# Nanobody designs against GTP cyclohydrolase 1

The target was GTP cyclohydrolase 1 from Actinomycetes: MTTLEIRPRDTVSPIPDTVAAEAAARDFLAALGVDADTPGTLETPGRMARAWAEMLTPREFEMTTFPNDEGYDELVVVGDIPVQSLCEHHMLPFTGAAHVGYLPGDRILGLSKFARVVEMFARRPQVQERLTRQVADWLDEHLAPRGVGVVIEAGHSCMSLRGARATGALTRTTALSGELRSDAALRAEFLSSVGGAR

The starting nanobody, numbered sequentially along its chain, was: QVQLQESGGGLVQAGGSLRLSCAASGSTSRIKAMGWYRQAPGKEREFVAGIITLGALIYADSVKGRFTISRDNDTVYLQMNSLKPEDTAVYYCAAGLTYLLLKPRDYDYWGQGTQVTVSS

A model of the two together, with the target as the first chain:
Amino acid sequence: MTTLEIRPRDTVSPIPDTVAAEAAARDFLAALGVDADTPGTLETPGRMARAWAEMLTPREFEMTTFPNDEGYDELVVVGDIPVQSLCEHHMLPFTGAAHVGYLPGDRILGLSKFARVVEMFARRPQVQERLTRQVADWLDEHLAPRGVGVVIEAGHSCMSLRGARATGALTRTTALSGELRSDAALRAEFLSSVGGAR
Amino acid sequence: QVQLQESGGGLVQAGGSLRLSCAASGSTSRIKAMGWYRQAPGKEREFVAGIITLGALIYADSVKGRFTISRDNDTVYLQMNSLKPEDTAVYYCAAGLTYLLLKPRDYDYWGQGTQVTVSS
């Protein structure tokens, strides 16, 4: 081995330790001067731990595709896919919707799987631009479509909580590949179908 | 660096089962995908099944319903049921540093392979 492996342990549980997380949340709130012993806050440390654990815990799924035996070649759009993720800079949430489109090639993706692909990349610390690109790139590689488009519109707690005057503002990010990137008419068709703010 | 060690290959009658294992060692914290490929004599290496550490499980059409991929930490398993003579091949474990897994170029590390032979 030309590079020394210095980690003391090669195995790490992928499952969050919610008991330890609850204890840490209680300490965190106390350090910030929050009284977690009122009737309204007694359960808050546990609720914090479970909420963040959910946003950070991947869920297994089978990515199901089918042959495109019918030769469907029109734009397919799956809209309003929930996005719930954590901004990696502050671990504050950003939430919104993803809209995913593709032009089928030889395979059709099961419609329920678009949301699972978005969730797969969202259930970790993220940057919205990266999340958008990761979903598009992964679908492009694994579905081999004529083109893929992904739009995410999300509100960021760090913008509203840190003094930005962007209450209610949505950040929109777009990633396109193949014909949805290179063909202006197809690109416009996709973007109009995901409901721009007009 | 990552080293991959396959085990569990062998000879089995058609309709039988085998379980392959692939243990990863070394600098494994950066592995994002692990998968199984197979290569029959005179054929190109083909994708069998793969797992993304973020949860996606992907199977080739030819093995759906018969093969199951699973992972326990740095070890990936391929349970192969209802084996057919067409499944005869050298099976290779692969690990990648990206979330891509359907093409051999998506993988950064490969095992030495284990022979699976399914008799009629």

All structures and binding outcomes described here came from computation, and none was measured.

## CDR3 and the target helix carrying Glu141

The first design changed leucine 100 to proline in the binder's CDR3, and predicted binding was greatly reduced. The leucine had rested against the target's Glu141 and His142, whereas the variant could not be placed reliably on the target. Proline restricts the backbone and lacks an amide hydrogen, so it may have distorted the loop as well as removing that contact.

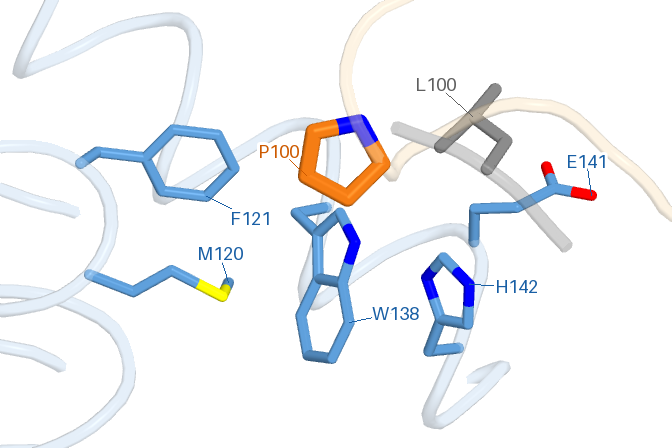
Leucine 100 to proline, overlaid on the earlier pose near target Trp138, Glu141 and His142, with the old side chain gray, the new one orange and target residues blue. Dashes in these pictures mark polar contacts in a single prediction; a bond that most other predictions lack is treated as absent in the text.

Changing lysine 103 to glutamate, also in CDR3, was predicted to be highly damaging. The lysine had only grazed the target's Glu141, yet the variant had no dependable binding mode. Charges act beyond direct contact, so the new carboxylate may have been repelled where the lysine had been attracted.

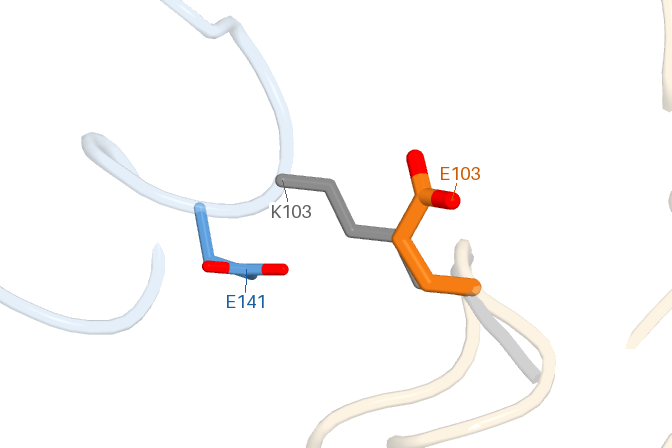
Lysine 103 to glutamate, overlaid on the earlier pose beside target Glu141.

A design combining serine 29 to aspartate with tyrosine 99 to histidine was inferior by the score. Ser29, in CDR1, had no lasting contact with the target. Tyr99, in CDR3, had lain against the target's Phe121 and hydrogen-bonded through its backbone to Trp138. The smaller, more polar histidine may have suited this aromatic patch less well, but the variant's placement was uncertain and the substitutions' effects could not be separated.

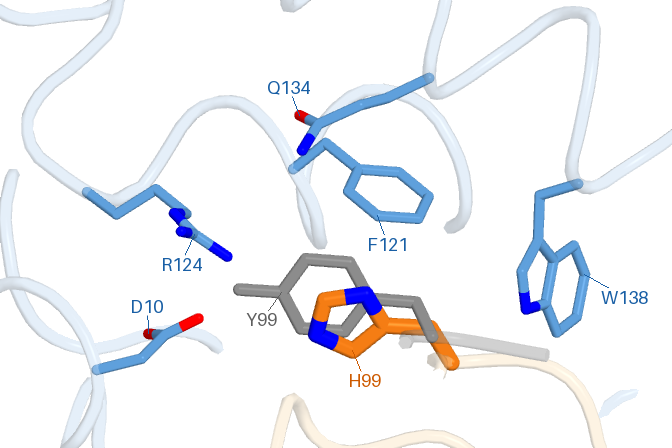
Tyrosine 99 to histidine, with target Phe121, Arg124 and Trp138.

With leucine 101 changed to glycine, predicted affinity decreased sharply and no convincing complex emerged. The binder's Leu101 had hydrogen-bonded to the target's His142 through its backbone. Glycine could in principle make the same bond, so the cost may have come from loosening CDR3.

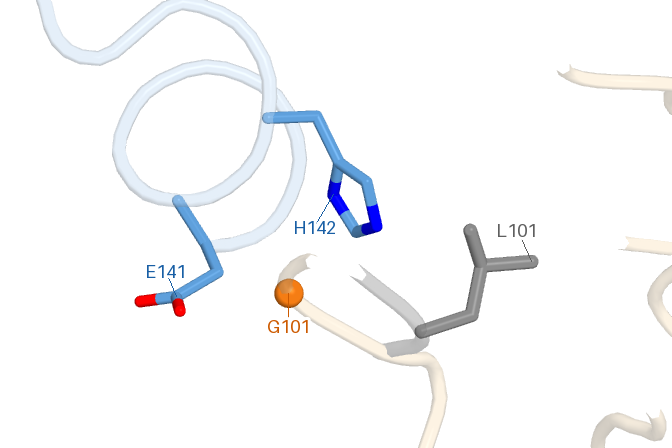
Leucine 101 to glycine, overlaid on the earlier pose near target Glu141 and His142.

Changing aspartate 106 to histidine improved predicted binding. The CDR3 aspartate had sat close to the target's Glu141, pairing like charges. Histidine instead hydrogen-bonded to that glutamate and leaned against it, while the binder's Tyr99 gained contact with the target's Arg124. Replacing repulsion with a polar partner was the likely benefit. This design replaced the starting sequence as the current lead, carrying His106 forward.

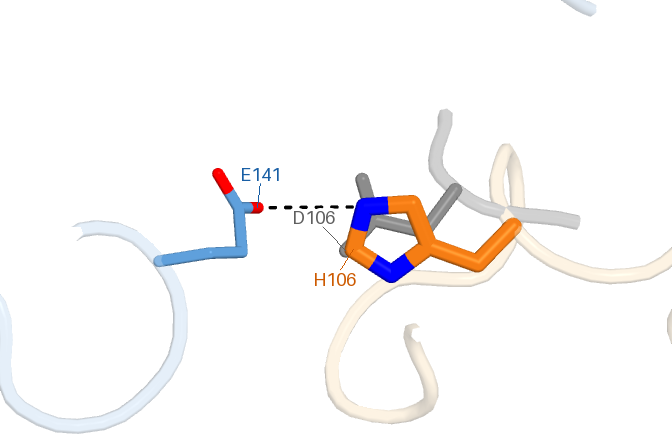
Aspartate 106 to histidine, beside target Glu141.

## The CDR2 backbone, CDR1 and the aromatic patch

The design with leucine 57 changed to alanine was predicted to bind far more weakly than the current lead. In CDR2, Leu57 had formed backbone-to-backbone hydrogen bonds with the target's Phe61 and Met63, while its side chain covered Glu60 and Phe61. Alanine kept the backbone bonds but lost the side-chain contact. The binder also moved, and its Tyr99 lost the backbone bond to the target's Trp138. Backbone pairing apparently needed support from a longer side chain here.

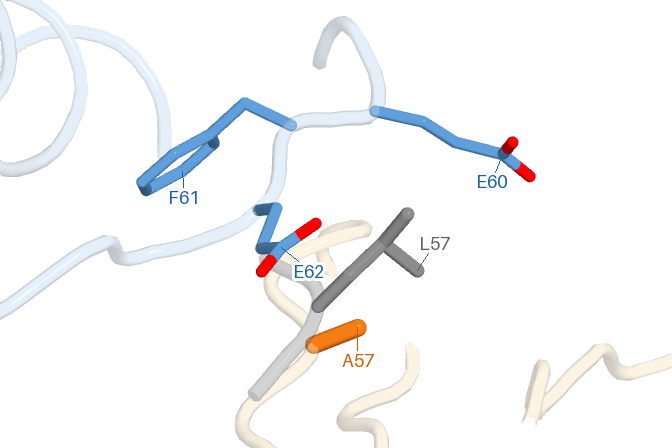
Leucine 57 to alanine, with target Glu60, Phe61 and Glu62.

Isoleucine 31 to glycine, in CDR1, produced a large decrease in predicted affinity and left the binder's position unresolved. Ile31 had no persistent target contact, so the contacts did not explain this result. It may have supported the nanobody's own loop structure.

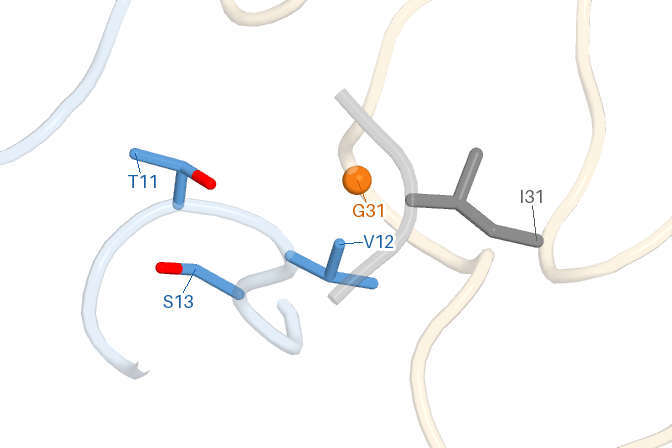
Isoleucine 31 to glycine, overlaid on the earlier pose near target Thr11, Val12 and Ser13.

Changing tyrosine 99 to arginine made the design far inferior by the score. The binder's tyrosine had nestled against the target's Phe121 and Arg124, with its backbone bonded to Trp138, and no trustworthy arrangement was found for the variant. Arginine removed the aromatic ring and presumably brought an unwelcome positive charge near Arg124.

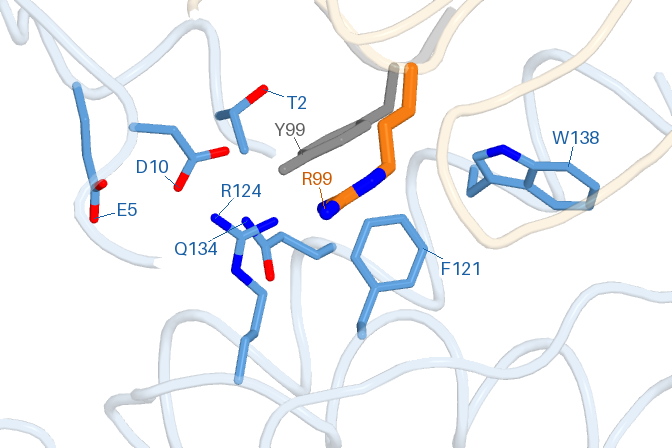
Tyrosine 99 to arginine, with target Phe121, Arg124 and Trp138.

Serine 29 to tyrosine left predicted binding essentially unchanged. Where the CDR1 serine had made no regular contact, tyrosine just brushed the target's Asp10. The binder's Thr28 gained a hydrogen bond to the Asp10 backbone and its Asp74 met the target's Thr11, but its Leu57 lost contact with the target's Glu60. Position 29 seemed to have room for a ring without profiting from it, and the current lead kept serine.

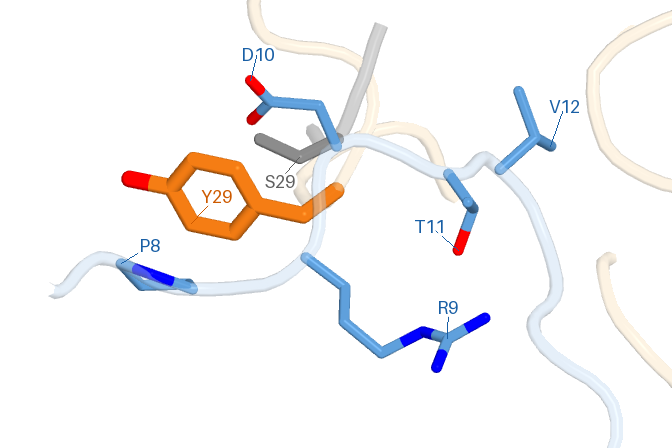
Serine 29 to tyrosine, with target residues Pro8 to Val12.

Changing leucine 57 to glutamate was predicted to be severely damaging. The leucine's contacts with the target's Glu60, Phe61 and Met63 gave way to a complex that could not be modelled with confidence. Glutamate had the length that alanine lacked, but it probably placed a negative charge against Glu60, in a loop that also carried Glu62.

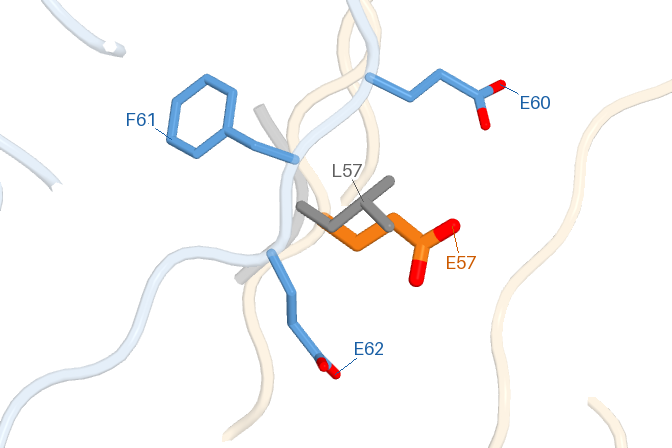
Leucine 57 to glutamate, with target Glu60, Phe61 and Glu62.

Predicted binding was also strongly reduced by tyrosine 99 to serine. Like the tyrosine, serine touched the target's Phe121 and made the backbone bond to Trp138, but it met Arg124 with a hydrogen bond in place of close packing. The binder settled differently, losing contact between its Leu57 and the target's Phe61, and the bond from its Lys64 to the target's Thr65 backbone. Taken with the histidine and arginine variants, this suggested that the site favored tyrosine's broad ring.

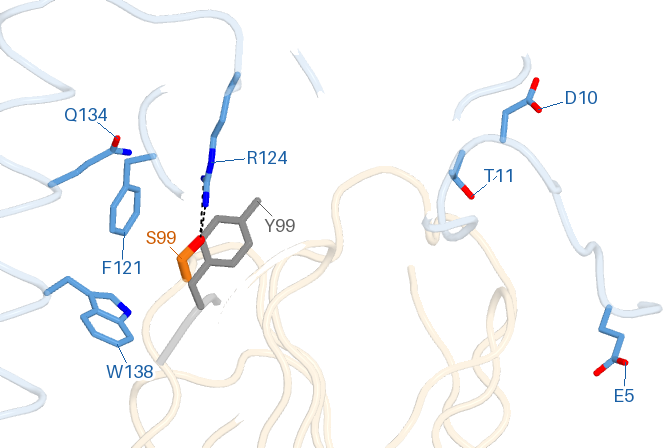
Tyrosine 99 to serine, with target Phe121, Arg124 and Trp138.

With glycine 55 changed to glutamine, the nanobody was predicted to bind much more weakly and had no well-defined placement. Gly55, in CDR2, had hydrogen-bonded to the target's Phe61, backbone to backbone. Glycine fits tight spaces and adopts backbone angles that are costly for other residues, and either property might have been needed here.

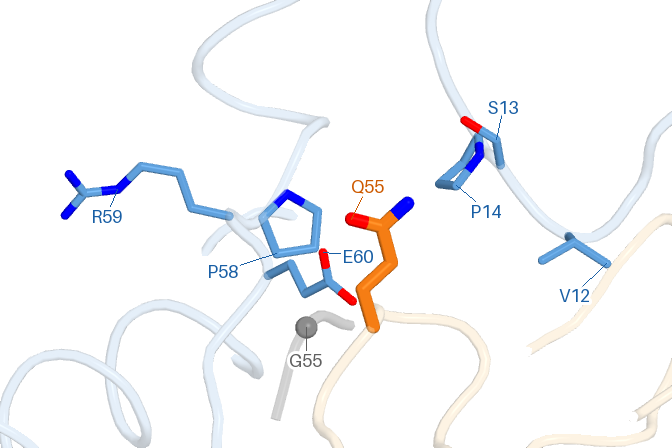
Glycine 55 to glutamine, with target Pro58, Arg59 and Glu60.

## Beside the target's Glu141 and Glu60

Histidine 106 to asparagine was predicted to be tolerated, scoring about level with the current lead. Asparagine kept the hydrogen bond to the target's Glu141 without histidine's close packing. As the binder readjusted, its Lys103 came against Glu141 and its Arg105 lost a salt bridge there. Its Leu57 and Tyr99 also lost, respectively, packing with the target's Phe61 and the backbone bond to Trp138, so those interactions were apparently not indispensable. The result suggested that position 106 mainly needed a hydrogen-bond donor with no negative charge. His106 was retained.

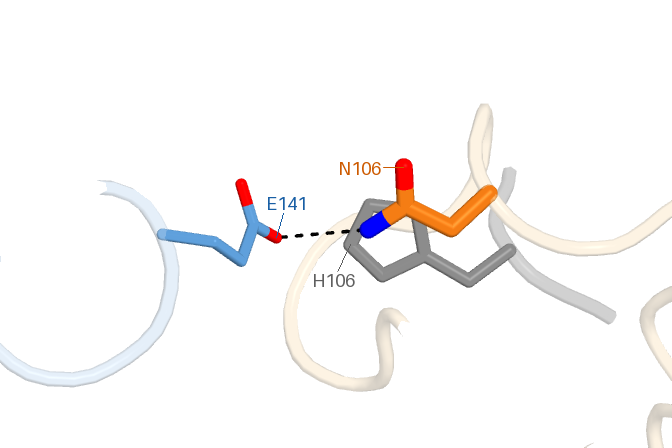
Histidine 106 to asparagine, beside target Glu141.

Changing leucine 57 to arginine increased predicted affinity. The binder shifted but preserved its backbone bonds to the target's Phe61 and Met63, and the leucine's nonpolar contact was exchanged for a salt bridge with Glu60. A long, positive side chain seemed to suit this acidic loop, consistent with the poor predictions for short alanine and negative glutamate. This design, with Arg57 and His106, became the current lead.

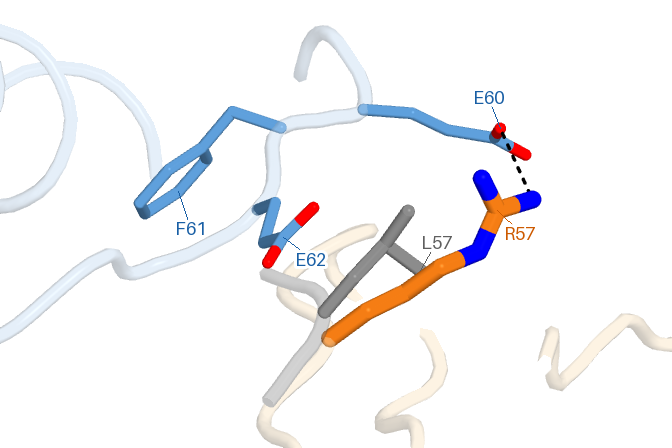
Leucine 57 to arginine, with target Glu60, Phe61 and Glu62.

## Side-chain packing along CDR3 and CDR2

Together, leucine 101 to arginine and leucine 102 to aspartate greatly reduced predicted binding. These CDR3 leucines had engaged the target's His142, Leu101 by a backbone hydrogen bond and Leu102 by nonpolar contact. The variant yielded no credible binding geometry. Charging this hydrophobic stretch may have disrupted it, and the aspartate may have been repelled by the target's Glu141, but neither substitution was tested alone.

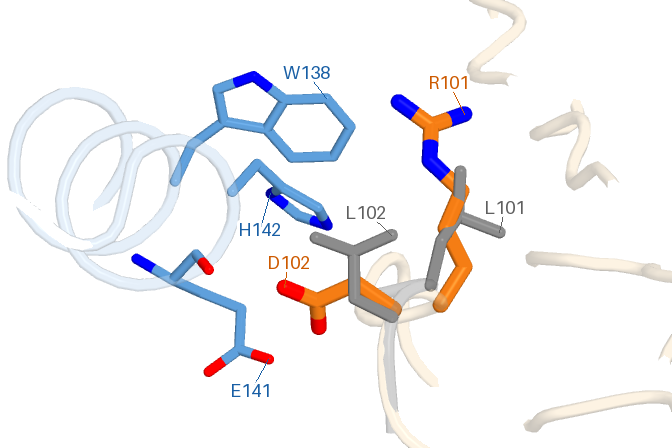
Leucine 101 to arginine and leucine 102 to aspartate, overlaid on the earlier pose near target Trp138, Glu141 and His142.

A design pairing leucine 54 to alanine with leucine 102 to phenylalanine was predicted to bind more weakly. In CDR2, Leu54 had lain against the target's Met120 and Phe121, whereas alanine touched Pro58 instead. Phe102 kept the leucine's contact with the target's His142 and added Glu141. In the altered orientation, the binder's Thr53 backbone bonded to the target's Arg124, and its Lys64 lost the bond to the target's Thr65. Reduced hydrophobic cover at position 54 was a plausible cause, though the phenylalanine could also have contributed.

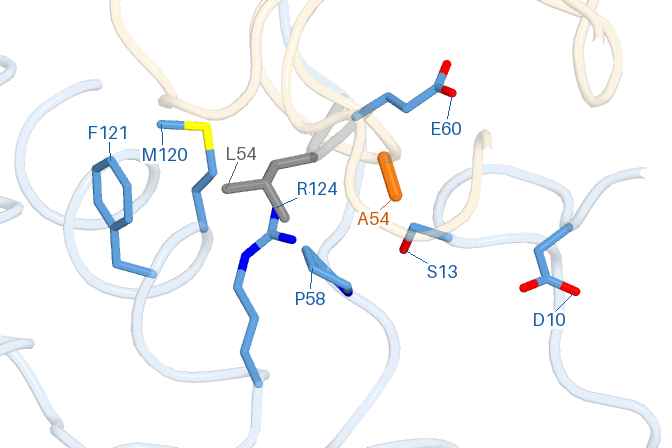
Leucine 54 to alanine, with target Pro58, Met120, Phe121 and Arg124.

Tyrosine 59 to aspartate, in CDR2, was inferior by the score. The tyrosine had rested on the target's Glu62, and aspartate put a like charge beside it, which probably caused repulsion. The binder moved, drawing its Lys64 away from the target's Thr65 and Arg107, and its His106 no longer pressed against the target's Glu141.

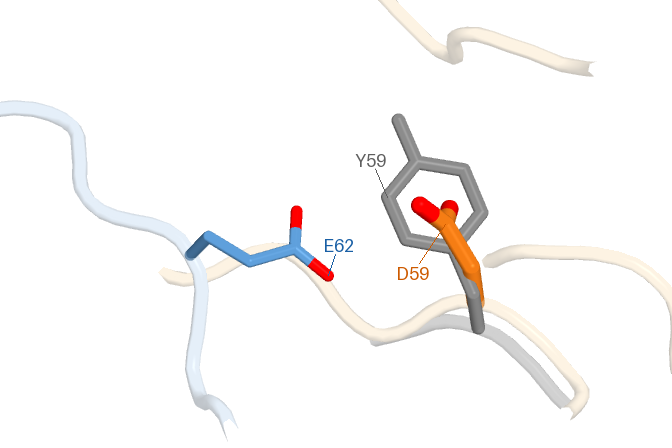
Tyrosine 59 to aspartate, beside target Glu62.

Combining threonine 53 to isoleucine with leucine 100 to tyrosine was predicted to be advantageous. In CDR2, Thr53 had lacked a stable target contact, while isoleucine reached the target's Val12 and Pro14. In CDR3, Tyr100 kept the leucine's contacts with the target's Glu141 and His142 and extended to Trp138.

The binder repositioned, with its Leu54 leaving the target's Phe121 for Pro14 and Pro58, and its Thr28 bonding to the target's Asp10 backbone. Its Ala56 and Lys64 lost their respective contacts with the target's Met120 and Thr65. Broader nonpolar and aromatic contact probably outweighed these losses, although neither substitution could be credited alone. Both were carried forward.

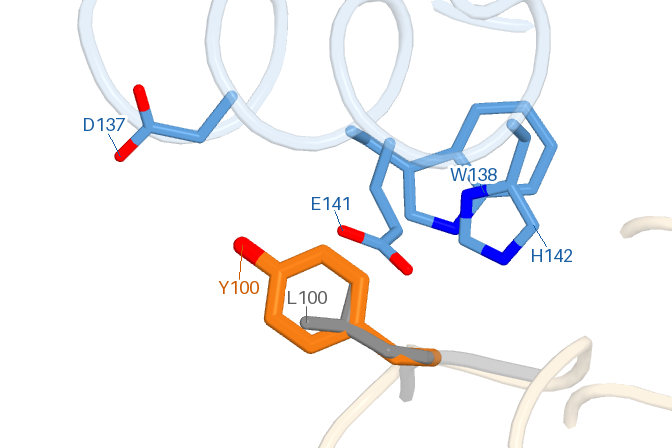
Leucine 100 to tyrosine, with target Asp137, Trp138, Glu141 and His142.

## The whole interface

That design was the best overall, carrying Ile53, Arg57, Tyr100 and His106. It was far superior to the starting nanobody by the score, and its interface was predicted with confidence.

Its sequence was: QVQLQESGGGLVQAGGSLRLSCAASGSTSRIKAMGWYRQAPGKEREFVAGIIILGARIYADSVKGRFTISRDNDTVYLQMNSLKPEDTAVYYCAAGLTYYLLKPRHYDYWGQGTQVTVSS

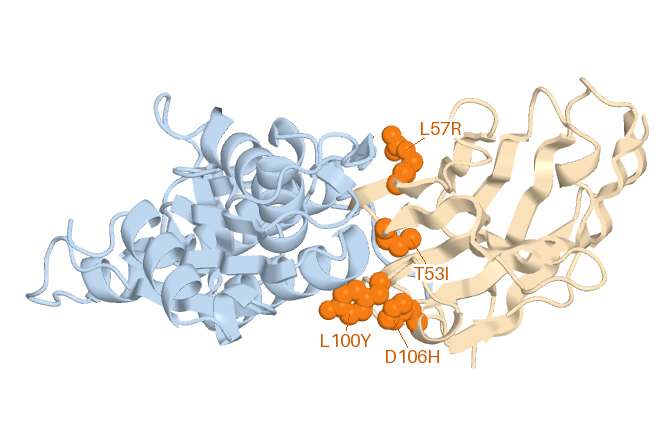
The final complex, with the target pale blue, the binder pale orange and side chains that differ from the start as orange spheres.

Along the target's Glu60 to Met63 loop, the predictions favored backbone pairing through the binder's Gly55 and Arg57. They preferred glycine at 55, a long positive side chain at 57 to meet Glu60, and tyrosine at 59 against Glu62. Hydrophobic binder residues flanked this pairing: Ile52 and Ile58 lay against the target's Trp138, while Ile53 and Leu54 reached its Pro14.

On the target's helices, the predictions favored the binder's Tyr99 against Phe121 and Arg124, and bulky, uncharged side chains at binder positions 100 to 102 around His142. The target's Glu141 was best served by positive or hydrogen-bond-donating partners, namely Lys103, Arg105 and either histidine or asparagine at 106.

The most consistent thing to avoid was negative charge facing the target's glutamates, as at binder positions 57, 59, 103 and 106. The predictions also disfavored proline at 100, a small or positive replacement for Tyr99, alanine at 57, glutamine at 55, and glycine at 31 or 101, even though those last side chains had no evident hold on the target.